# Side chains at a minibinder interface with a polymerase thumb protein

The target was a bacterial DNA polymerase beta thumb domain-containing protein.

Target sequence: MTDKELTDKKYPYAEAYAIASDVLEQLRPHCIRIEIAGSIRRKKPMVKDIEIVAIPKPYSTGATESGIATIVNQWGKVKGTMEYGKVKYTQRTLPGGIKLDLFFAEQENWGSIFAIRTGSADYSHKILARGWVQKGFKSEGGYLFRNGEKHEIREEKDLFKLIGVPYVEPENRNI

Starting minibinder: QKSMLQRLEEFSKQFASLQEAKEFWKEFVFLQGVEDEKEYLDRIDKAKTYRELARVMIEFFHEYFSDDDEEGDYQ

Predicted complex (target, then binder):
Amino acid sequence: MTDKELTDKKYPYAEAYAIASDVLEQLRPHCIRIEIAGSIRRKKPMVKDIEIVAIPKPYSTGATESGIATIVNQWGKVKGTMEYGKVKYTQRTLPGGIKLDLFFAEQENWGSIFAIRTGSADYSHKILARGWVQKGFKSEGGYLFRNGEKHEIREEKDLFKLIGVPYVEPENRNI
Amino acid sequence: QKSMLQRLEEFSKQFASLQEAKEFWKEFVFLQGVEDEKEYLDRIDKAKTYRELARVMIEFFHEYFSDDDEEGDYQ
Repeated sequence: MTDKELTDKKYPYAEAYAIASDVLEQLRPHCIRIEIAGSIRRKKPMVKDIEIVAIPKPYSTGATESGIATIVNQWGKVKGTMEYGKVKYTQRTLPGGIKLDLFFAEQENWGSIFAIRTGSADYSHKILARGWVQKGFKSEGGYLFRNGEKHEIREEKDLFKLIGVPYVEPENRNI
Repeated sequence: QKSMLQRLEEFSKQFASLQEAKEFWKEFVFLQGVEDEKEYLDRIDKAKTYRELARVMIEFFHEYFSDDDEEGDYQ
């Protein structure tokens, strides 16, 4: 396969879910929270990549590398960094060629990041982002602000409540 | 039927002006917290038409929402 053919390849749900579950279990001991997002979470029958959102555990005092980085850095780097204080996103090529998009969140913005990263692309901008803008929120640095005040959104349901819509299960976000 | 590029252009035109559409897309990108966000923010600022803006955003969506990629979008 050419590089282009590998980047266009789609995987059946069951195969992608098994790979994502294995990644999640490898990373879980190093995380406060970690969940599969993206099209796997939406239960799409064919997917291109694995998306995961994680809250890594803090570094031990004196450590130069986080526990999660010791695992992630073993995978083929495509972009992003694992340097402490700079980590927000990394993309890796896993064994077998499927891409991993690993996004980092904090407990205080988990709901926003997880909802946006779950998608679909159309759901995230048409429903979620337009919704918070219509309520007067602005975003910066992974957080929502209104009247200069940061609003914590710890769970997805907090975001849905903020924009005034009922919670929608991920499999119903394939718009 | 409509490509993602067409949908992004049409969505952007719902705003009162190109500048308002740009502000929306910058806020959307900025929430993601991605390493190259400044590059996308600068490219959004430089777009002179809704179609140019949509072309920036389709690239962002291809990179960060790849499951929704569109075939045949080469214009």

All structures and binding effects described here were predicted by computer, not measured in a laboratory.

## Helix 2 and the surface around target Ser139

The first design put isoleucine in place of binder Glu27 in helix 2 and threonine in place of Tyr64 in helix 4. It was predicted to weaken binding greatly and was dropped. Glu27 had formed a salt bridge with target Lys138, while Tyr64 had hydrogen-bonded to target Lys79 and rested against Tyr89 and Phe103. The variant could not be placed reliably, leaving its contacts unknown.

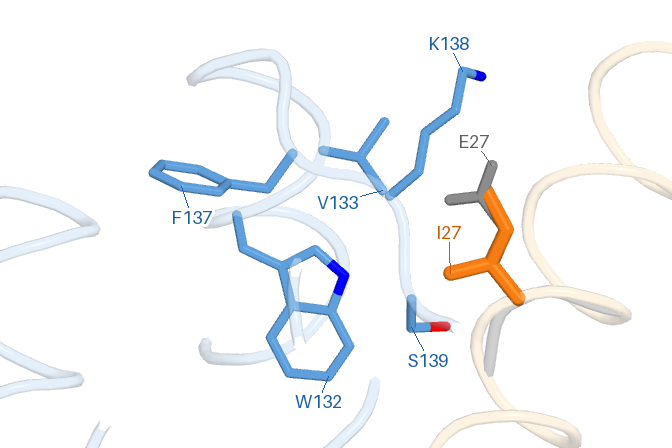
Isoleucine (orange) in place of Glu27 (gray), overlaid on the earlier pose beside target Lys138 and Ser139 (blue). Only one of the repeated predictions is pictured each time, with dashes for its possible hydrogen bonds; the text goes by what most predictions agree on, which may be fewer bonds.

Arginine in place of Phe30 was predicted to strengthen binding, and this became the working design. The helix 2 side chain shifted its contact from target Glu140 to Ser139, and binder Glu27 gained hydrogen bonding to that serine. Arginine may suit this polar strand better than a hydrophobic ring.

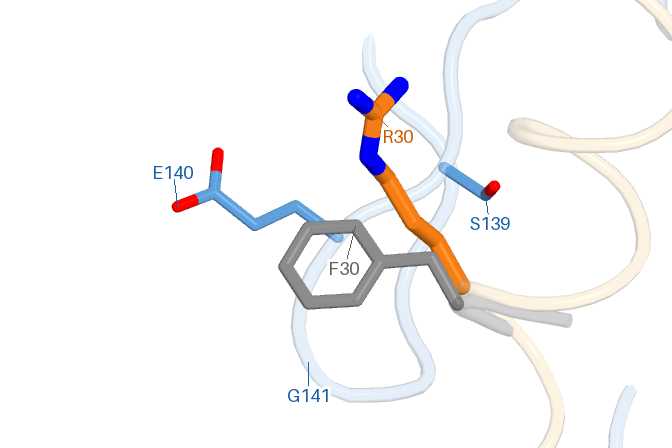
Arginine in place of Phe30, near target Ser139 and Glu140.

Glutamate in place of Phe24, with aspartate in place of Glu63, was predicted to be very harmful. Phe24 had lain against target His125, Ala129, Arg130 and Val133; glutamate added hydrogen bonds but lost Ala129. Binder Asp63 kept the salt bridge to target Lys79. Burying a charge at 24 seemed the likelier cause, though neither substitution was tested alone.

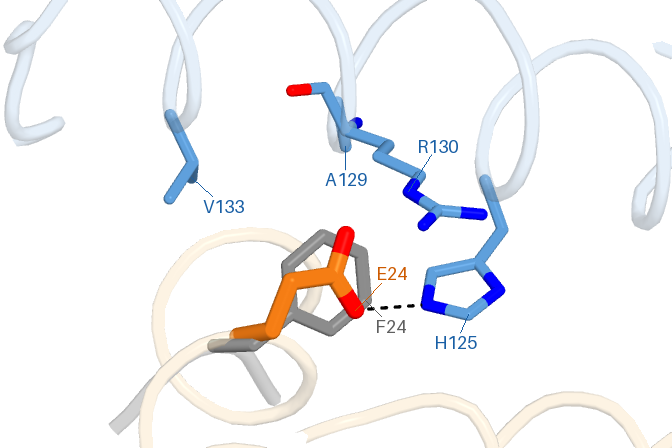
Glutamate in place of Phe24, near target His125, Ala129, Arg130 and Val133.

Next came aspartate in place of Glu27 and phenylalanine in place of Leu31. Predicted binding strengthened, and both joined the working design. The shorter acid gained a hydrogen bond to target Trp132. The ring took over leucine's pocket by target Ile116 and Trp132 and also reached Ile113 and Leu144, plausibly filling it better. Either change could have supplied the gain.

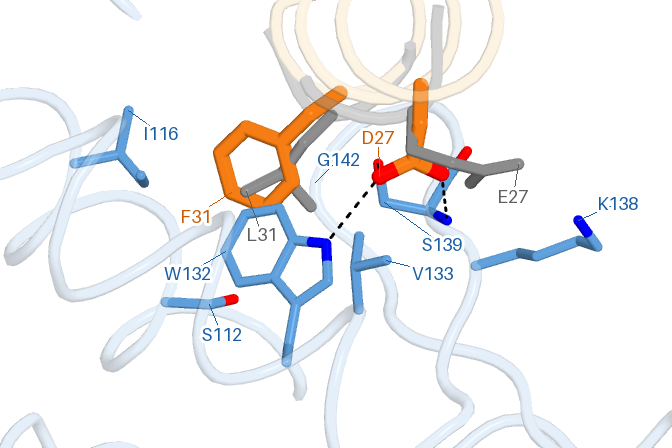
Phenylalanine in place of Leu31 and aspartate in place of Glu27, near target Ile116, Trp132 and Ser139.

Asparagine in place of Asp27, with lysine in place of His62, left predicted binding about the same, and neither was kept. The amide still hydrogen-bonded to target Ser139, though not Trp132, suggesting that the charge was dispensable. In helix 4, His62 had only grazed target Lys48, and lysine found no lasting partner.

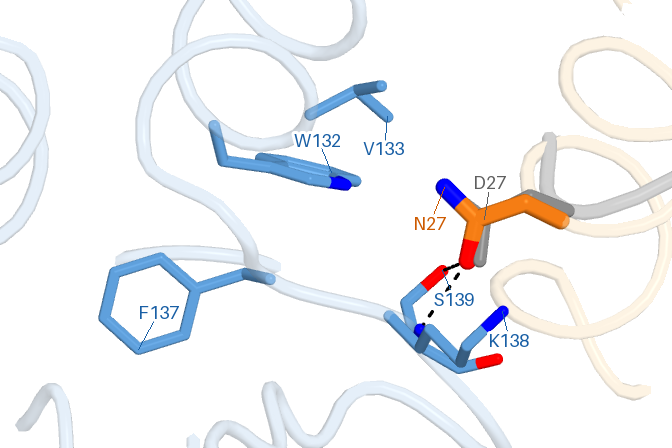
Asparagine in place of Asp27, near target Trp132, Lys138 and Ser139.

## Helix 1, the pocket and the acidic tail

A design with tyrosine in place of both Arg7 and Arg30 was predicted to be harmless, but was not adopted. In helix 1, Tyr7 traded a salt bridge with target Asp122 for contact with His125 and Lys126, removing a positive charge near that lysine. Binder Tyr30 kept a backbone hydrogen bond to target Gly141. Gains and losses may have balanced.

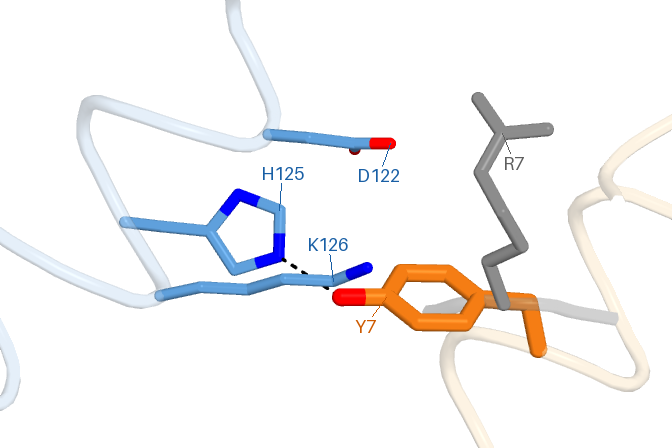
Tyrosine in place of Arg7, near target Asp122, His125 and Lys126.

Arginine in place of Phe31 was predicted to weaken binding sharply. It hydrogen-bonded to target Ser112 but lost Ile116, Gly142 and Leu144, and neighboring backbone bonds to target Ser139 and Gly141 disappeared. This largely hydrophobic pocket probably could not compensate for burying a charge, and Phe31 stayed.

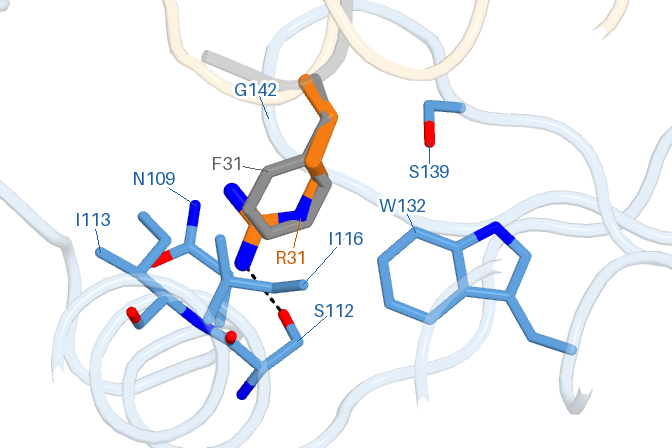
Arginine in place of Phe31, near target Ser112, Ile116 and Trp132.

In the binder's acidic tail, asparagine in place of Asp67 made no appreciable difference to predicted binding and was set aside. A salt bridge with target Arg42 vanished, but binder Asp68 gained hydrogen bonds to target Ser39 and Lys48, perhaps compensating.

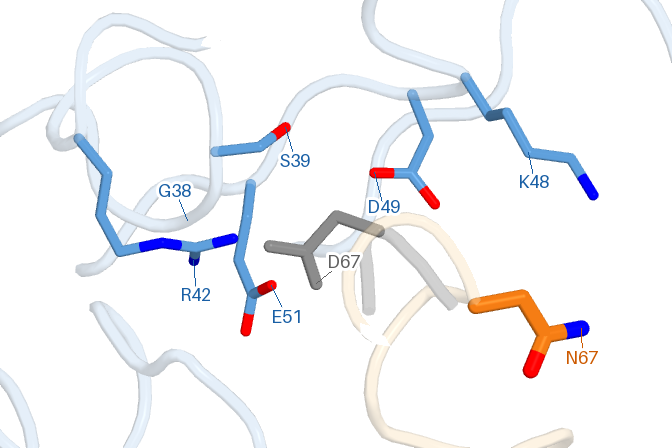
Asparagine in place of Asp67, near target Ser39, Arg42 and Lys48.

Glutamine in place of Phe11 was predicted to be neutral, so the working design stood. Like the ring, this helix 1 side chain lay along target His125 and Lys126, and it added a hydrogen bond to Arg130. These polar neighbors apparently did not require an aromatic partner.

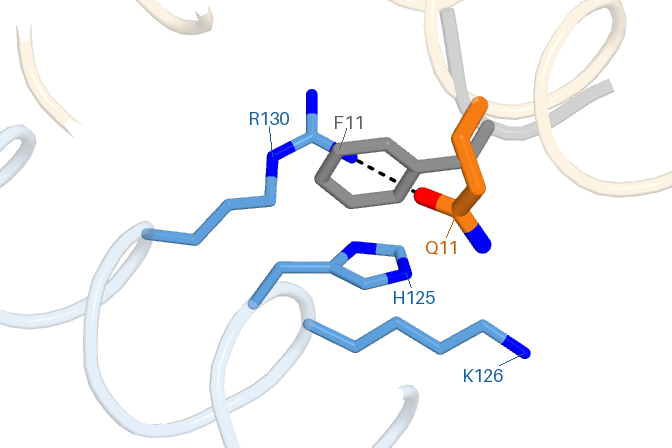
Glutamine in place of Phe11, near target His125, Lys126 and Arg130.

## Helix 4 and the adjoining loop

With leucine in place of both Phe61 and Tyr64, predicted binding held level, and the pair was not kept. Leu61 lost target Ala121 and scarcely reached His125. Leu64 gave up the hydrogen bond to target Lys79 but leaned on Tyr89 and Phe103, suggesting that hydrophobic bulk was enough there.

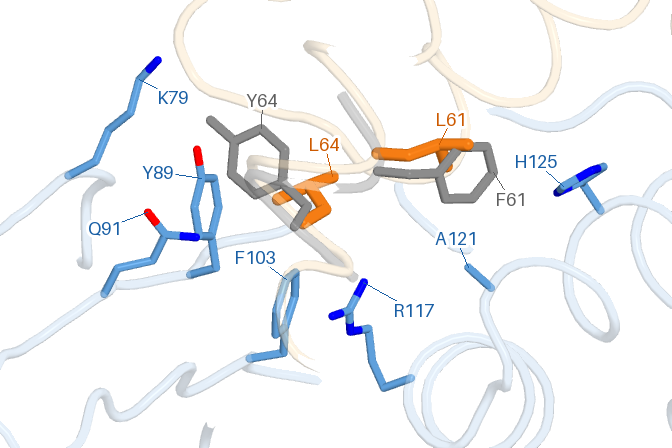
Leucine in place of Tyr64 and Phe61, near target Tyr89, Phe103, Ala121 and His125.

Aspartate in place of Ser66, just past helix 4, was predicted to be harmless but was not carried forward. It exchanged a hydrogen bond with target Asp49 for bonding to Ser39. Repulsion from nearby target Glu51 may have offset any benefit.

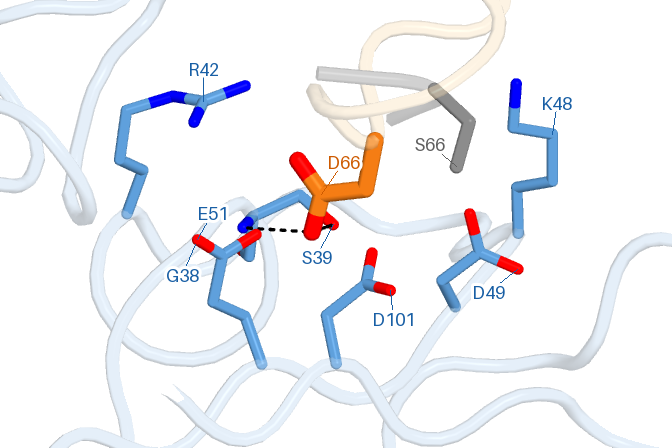
Aspartate in place of Ser66, near target Ser39, Asp49 and Glu51.

Methionine in place of Phe61 was predicted neither to strengthen nor to weaken binding, so phenylalanine remained. The flexible chain kept contact with target His125 and lost Ala121, again suggesting that the ring was optional.

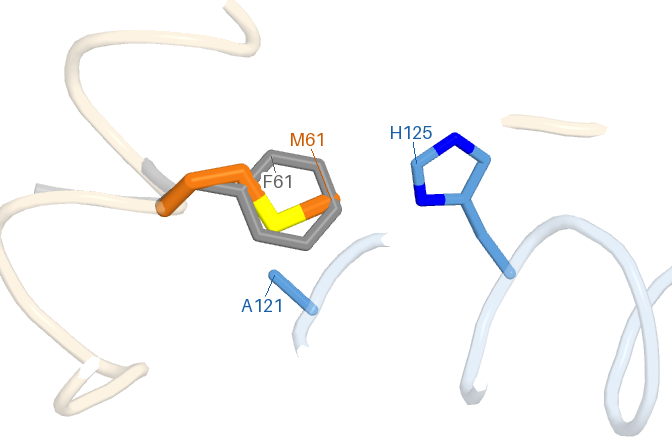
Methionine in place of Phe61, near target Ala121 and His125.

## Binder position 27 and the loop after helix 2

Serine in place of Met4, with glutamine in place of Asp27, had little predicted effect and was passed over. Met4 in helix 1 had only brushed target Ala121 and Asp122, so serine's lack of contact probably cost little. Despite its extra length, Gln27 preserved the hydrogen bonds to target Trp132 and Ser139.

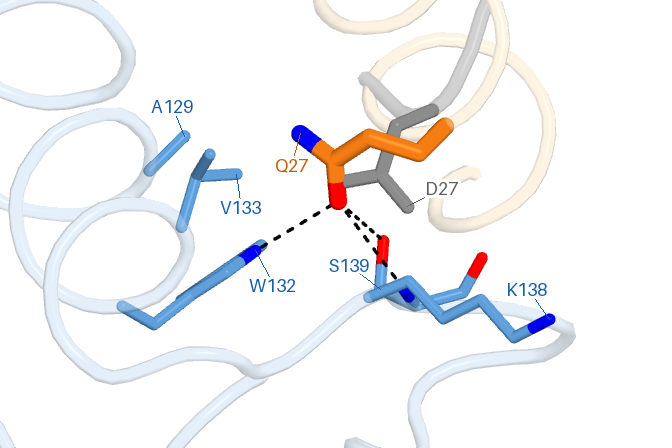
Glutamine in place of Asp27, near target Trp132, Val133 and Ser139.

Isoleucine in place of Asp27 and tyrosine in place of Glu35 were together predicted to be harmless, leaving the working design unchanged. Ile27 gave up side-chain hydrogen bonds but rested against target Val133 and Lys138. In the loop, Tyr35 touched target Gly80 without glutamate's hydrogen bond. This tolerance of isoleucine pointed to Thr64 as the first design's problem, although the surrounding sequence had since changed.

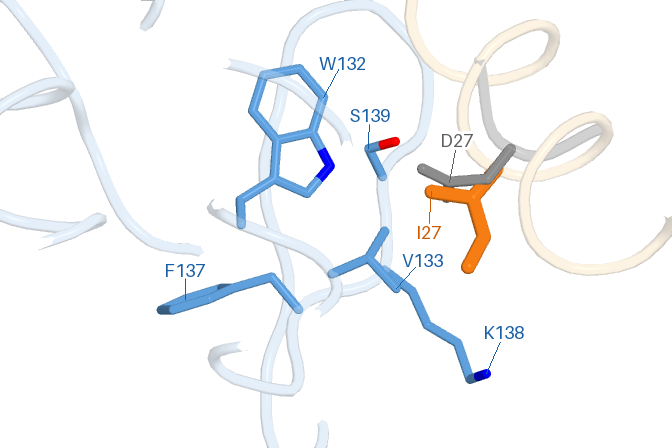
Isoleucine in place of Asp27, near target Val133, Lys138 and Ser139.

Histidine in place of Glu35 and valine in place of Asp69 were together predicted to be helpful, and both entered the working design. His35 reached beyond target Gly80 to the rings of Tyr84 and Tyr89. Nearby, binder Gly33 formed backbone hydrogen bonds with target Lys86 and Val87, and binder Glu37 gained a salt bridge to that lysine. In the tail, Val69 bonded through its backbone to target Lys48, which aspartate had hardly reached. Better seating of either region could explain the gain.

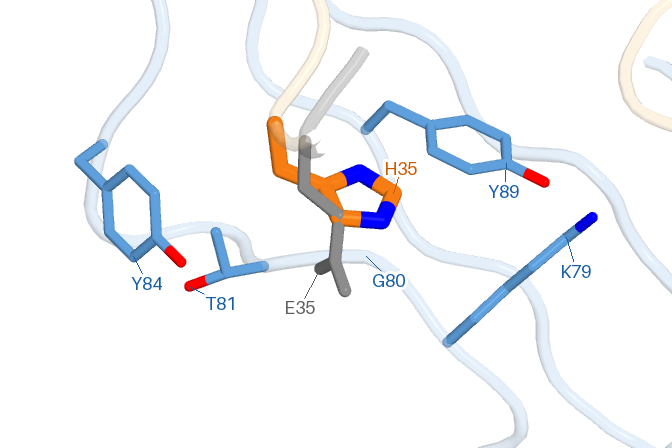
Histidine in place of Glu35, near target Gly80, Tyr84 and Tyr89.

Phenylalanine in place of Asp27, with aspartate in place of His35, left predicted binding much as it was and was not kept. The loop lost its new contacts with the target's tyrosines, Lys86 and Val87. Meanwhile, binder Phe27 spread across target Ala129, Trp132, Val133, Phe137 and Leu144, a hydrophobic patch that may have made up the difference.

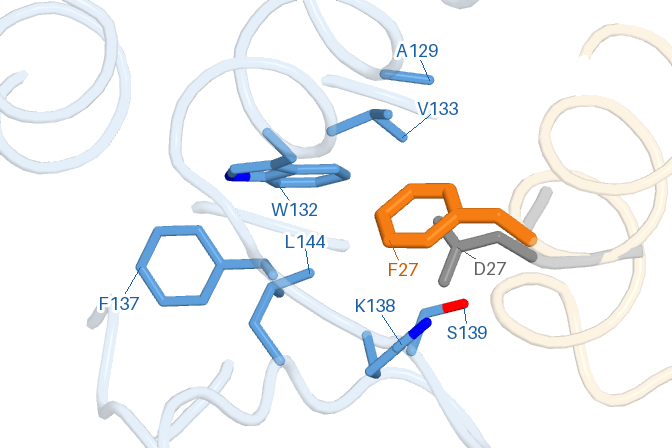
Phenylalanine in place of Asp27, near target Trp132, Val133, Phe137 and Leu144.

Tyrosine in place of His35 was predicted to be neutral, and histidine stayed. Both touched target Gly80, Tyr84 and Tyr89, so either flat ring seemed to suit this aromatic surface.

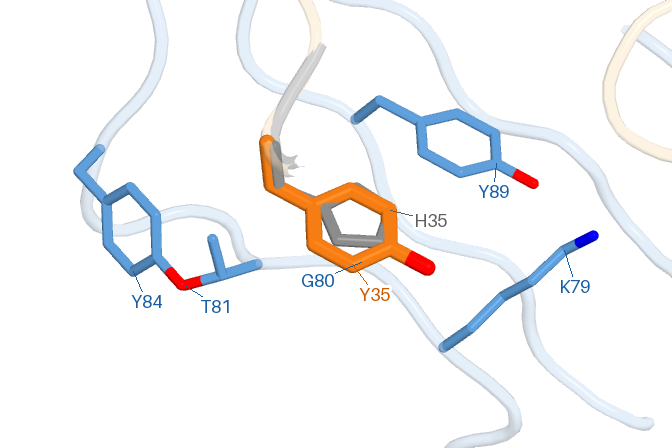
Tyrosine in place of His35, near target Gly80, Tyr84 and Tyr89.

## The whole interface

The best design of the series carried Asp27, Arg30, Phe31, His35 and Val69. It had a confidently modelled interface and was predicted to bind far better than the start.

Final sequence: QKSMLQRLEEFSKQFASLQEAKEFWKDFVRFQGVHDEKEYLDRIDKAKTYRELARVMIEFFHEYFSDDVEEGDYQ

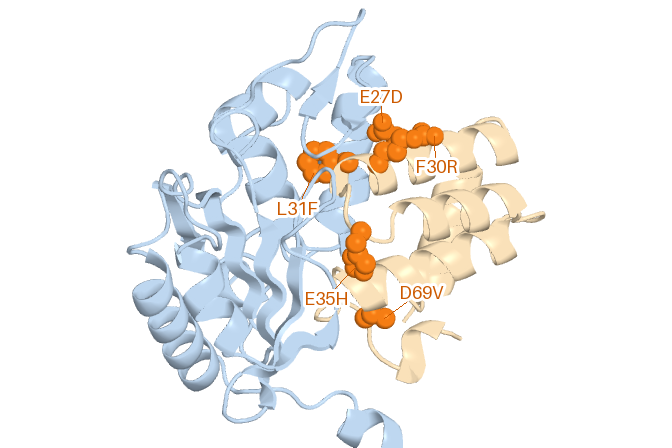
The final complex, with the target pale blue, the binder pale orange and the substituted side chains as orange spheres.

The predictions favored a hydrophobic core on binder helix 2: Phe31 in the target's Ile116 and Trp132 pocket, and Phe24 against target Ala129 and Val133. Around it, they favored arginine over phenylalanine at binder position 30, with tyrosine also tolerated, and a sizeable side chain such as tyrosine or leucine at 64. Histidine or tyrosine at 35 did well alongside Val69, though their separate contributions remained unresolved.

Binder position 27 accepted acidic, amide and hydrophobic side chains in designs that kept its backbone bond to target Ser139. Positions 4, 7, 11, 61, 62, 66 and 67 tolerated the substitutions tried. The predictions argued most clearly against arginine at 31 and, on the weaker evidence of paired substitutions, against an acid at 24 or a small polar residue at 64.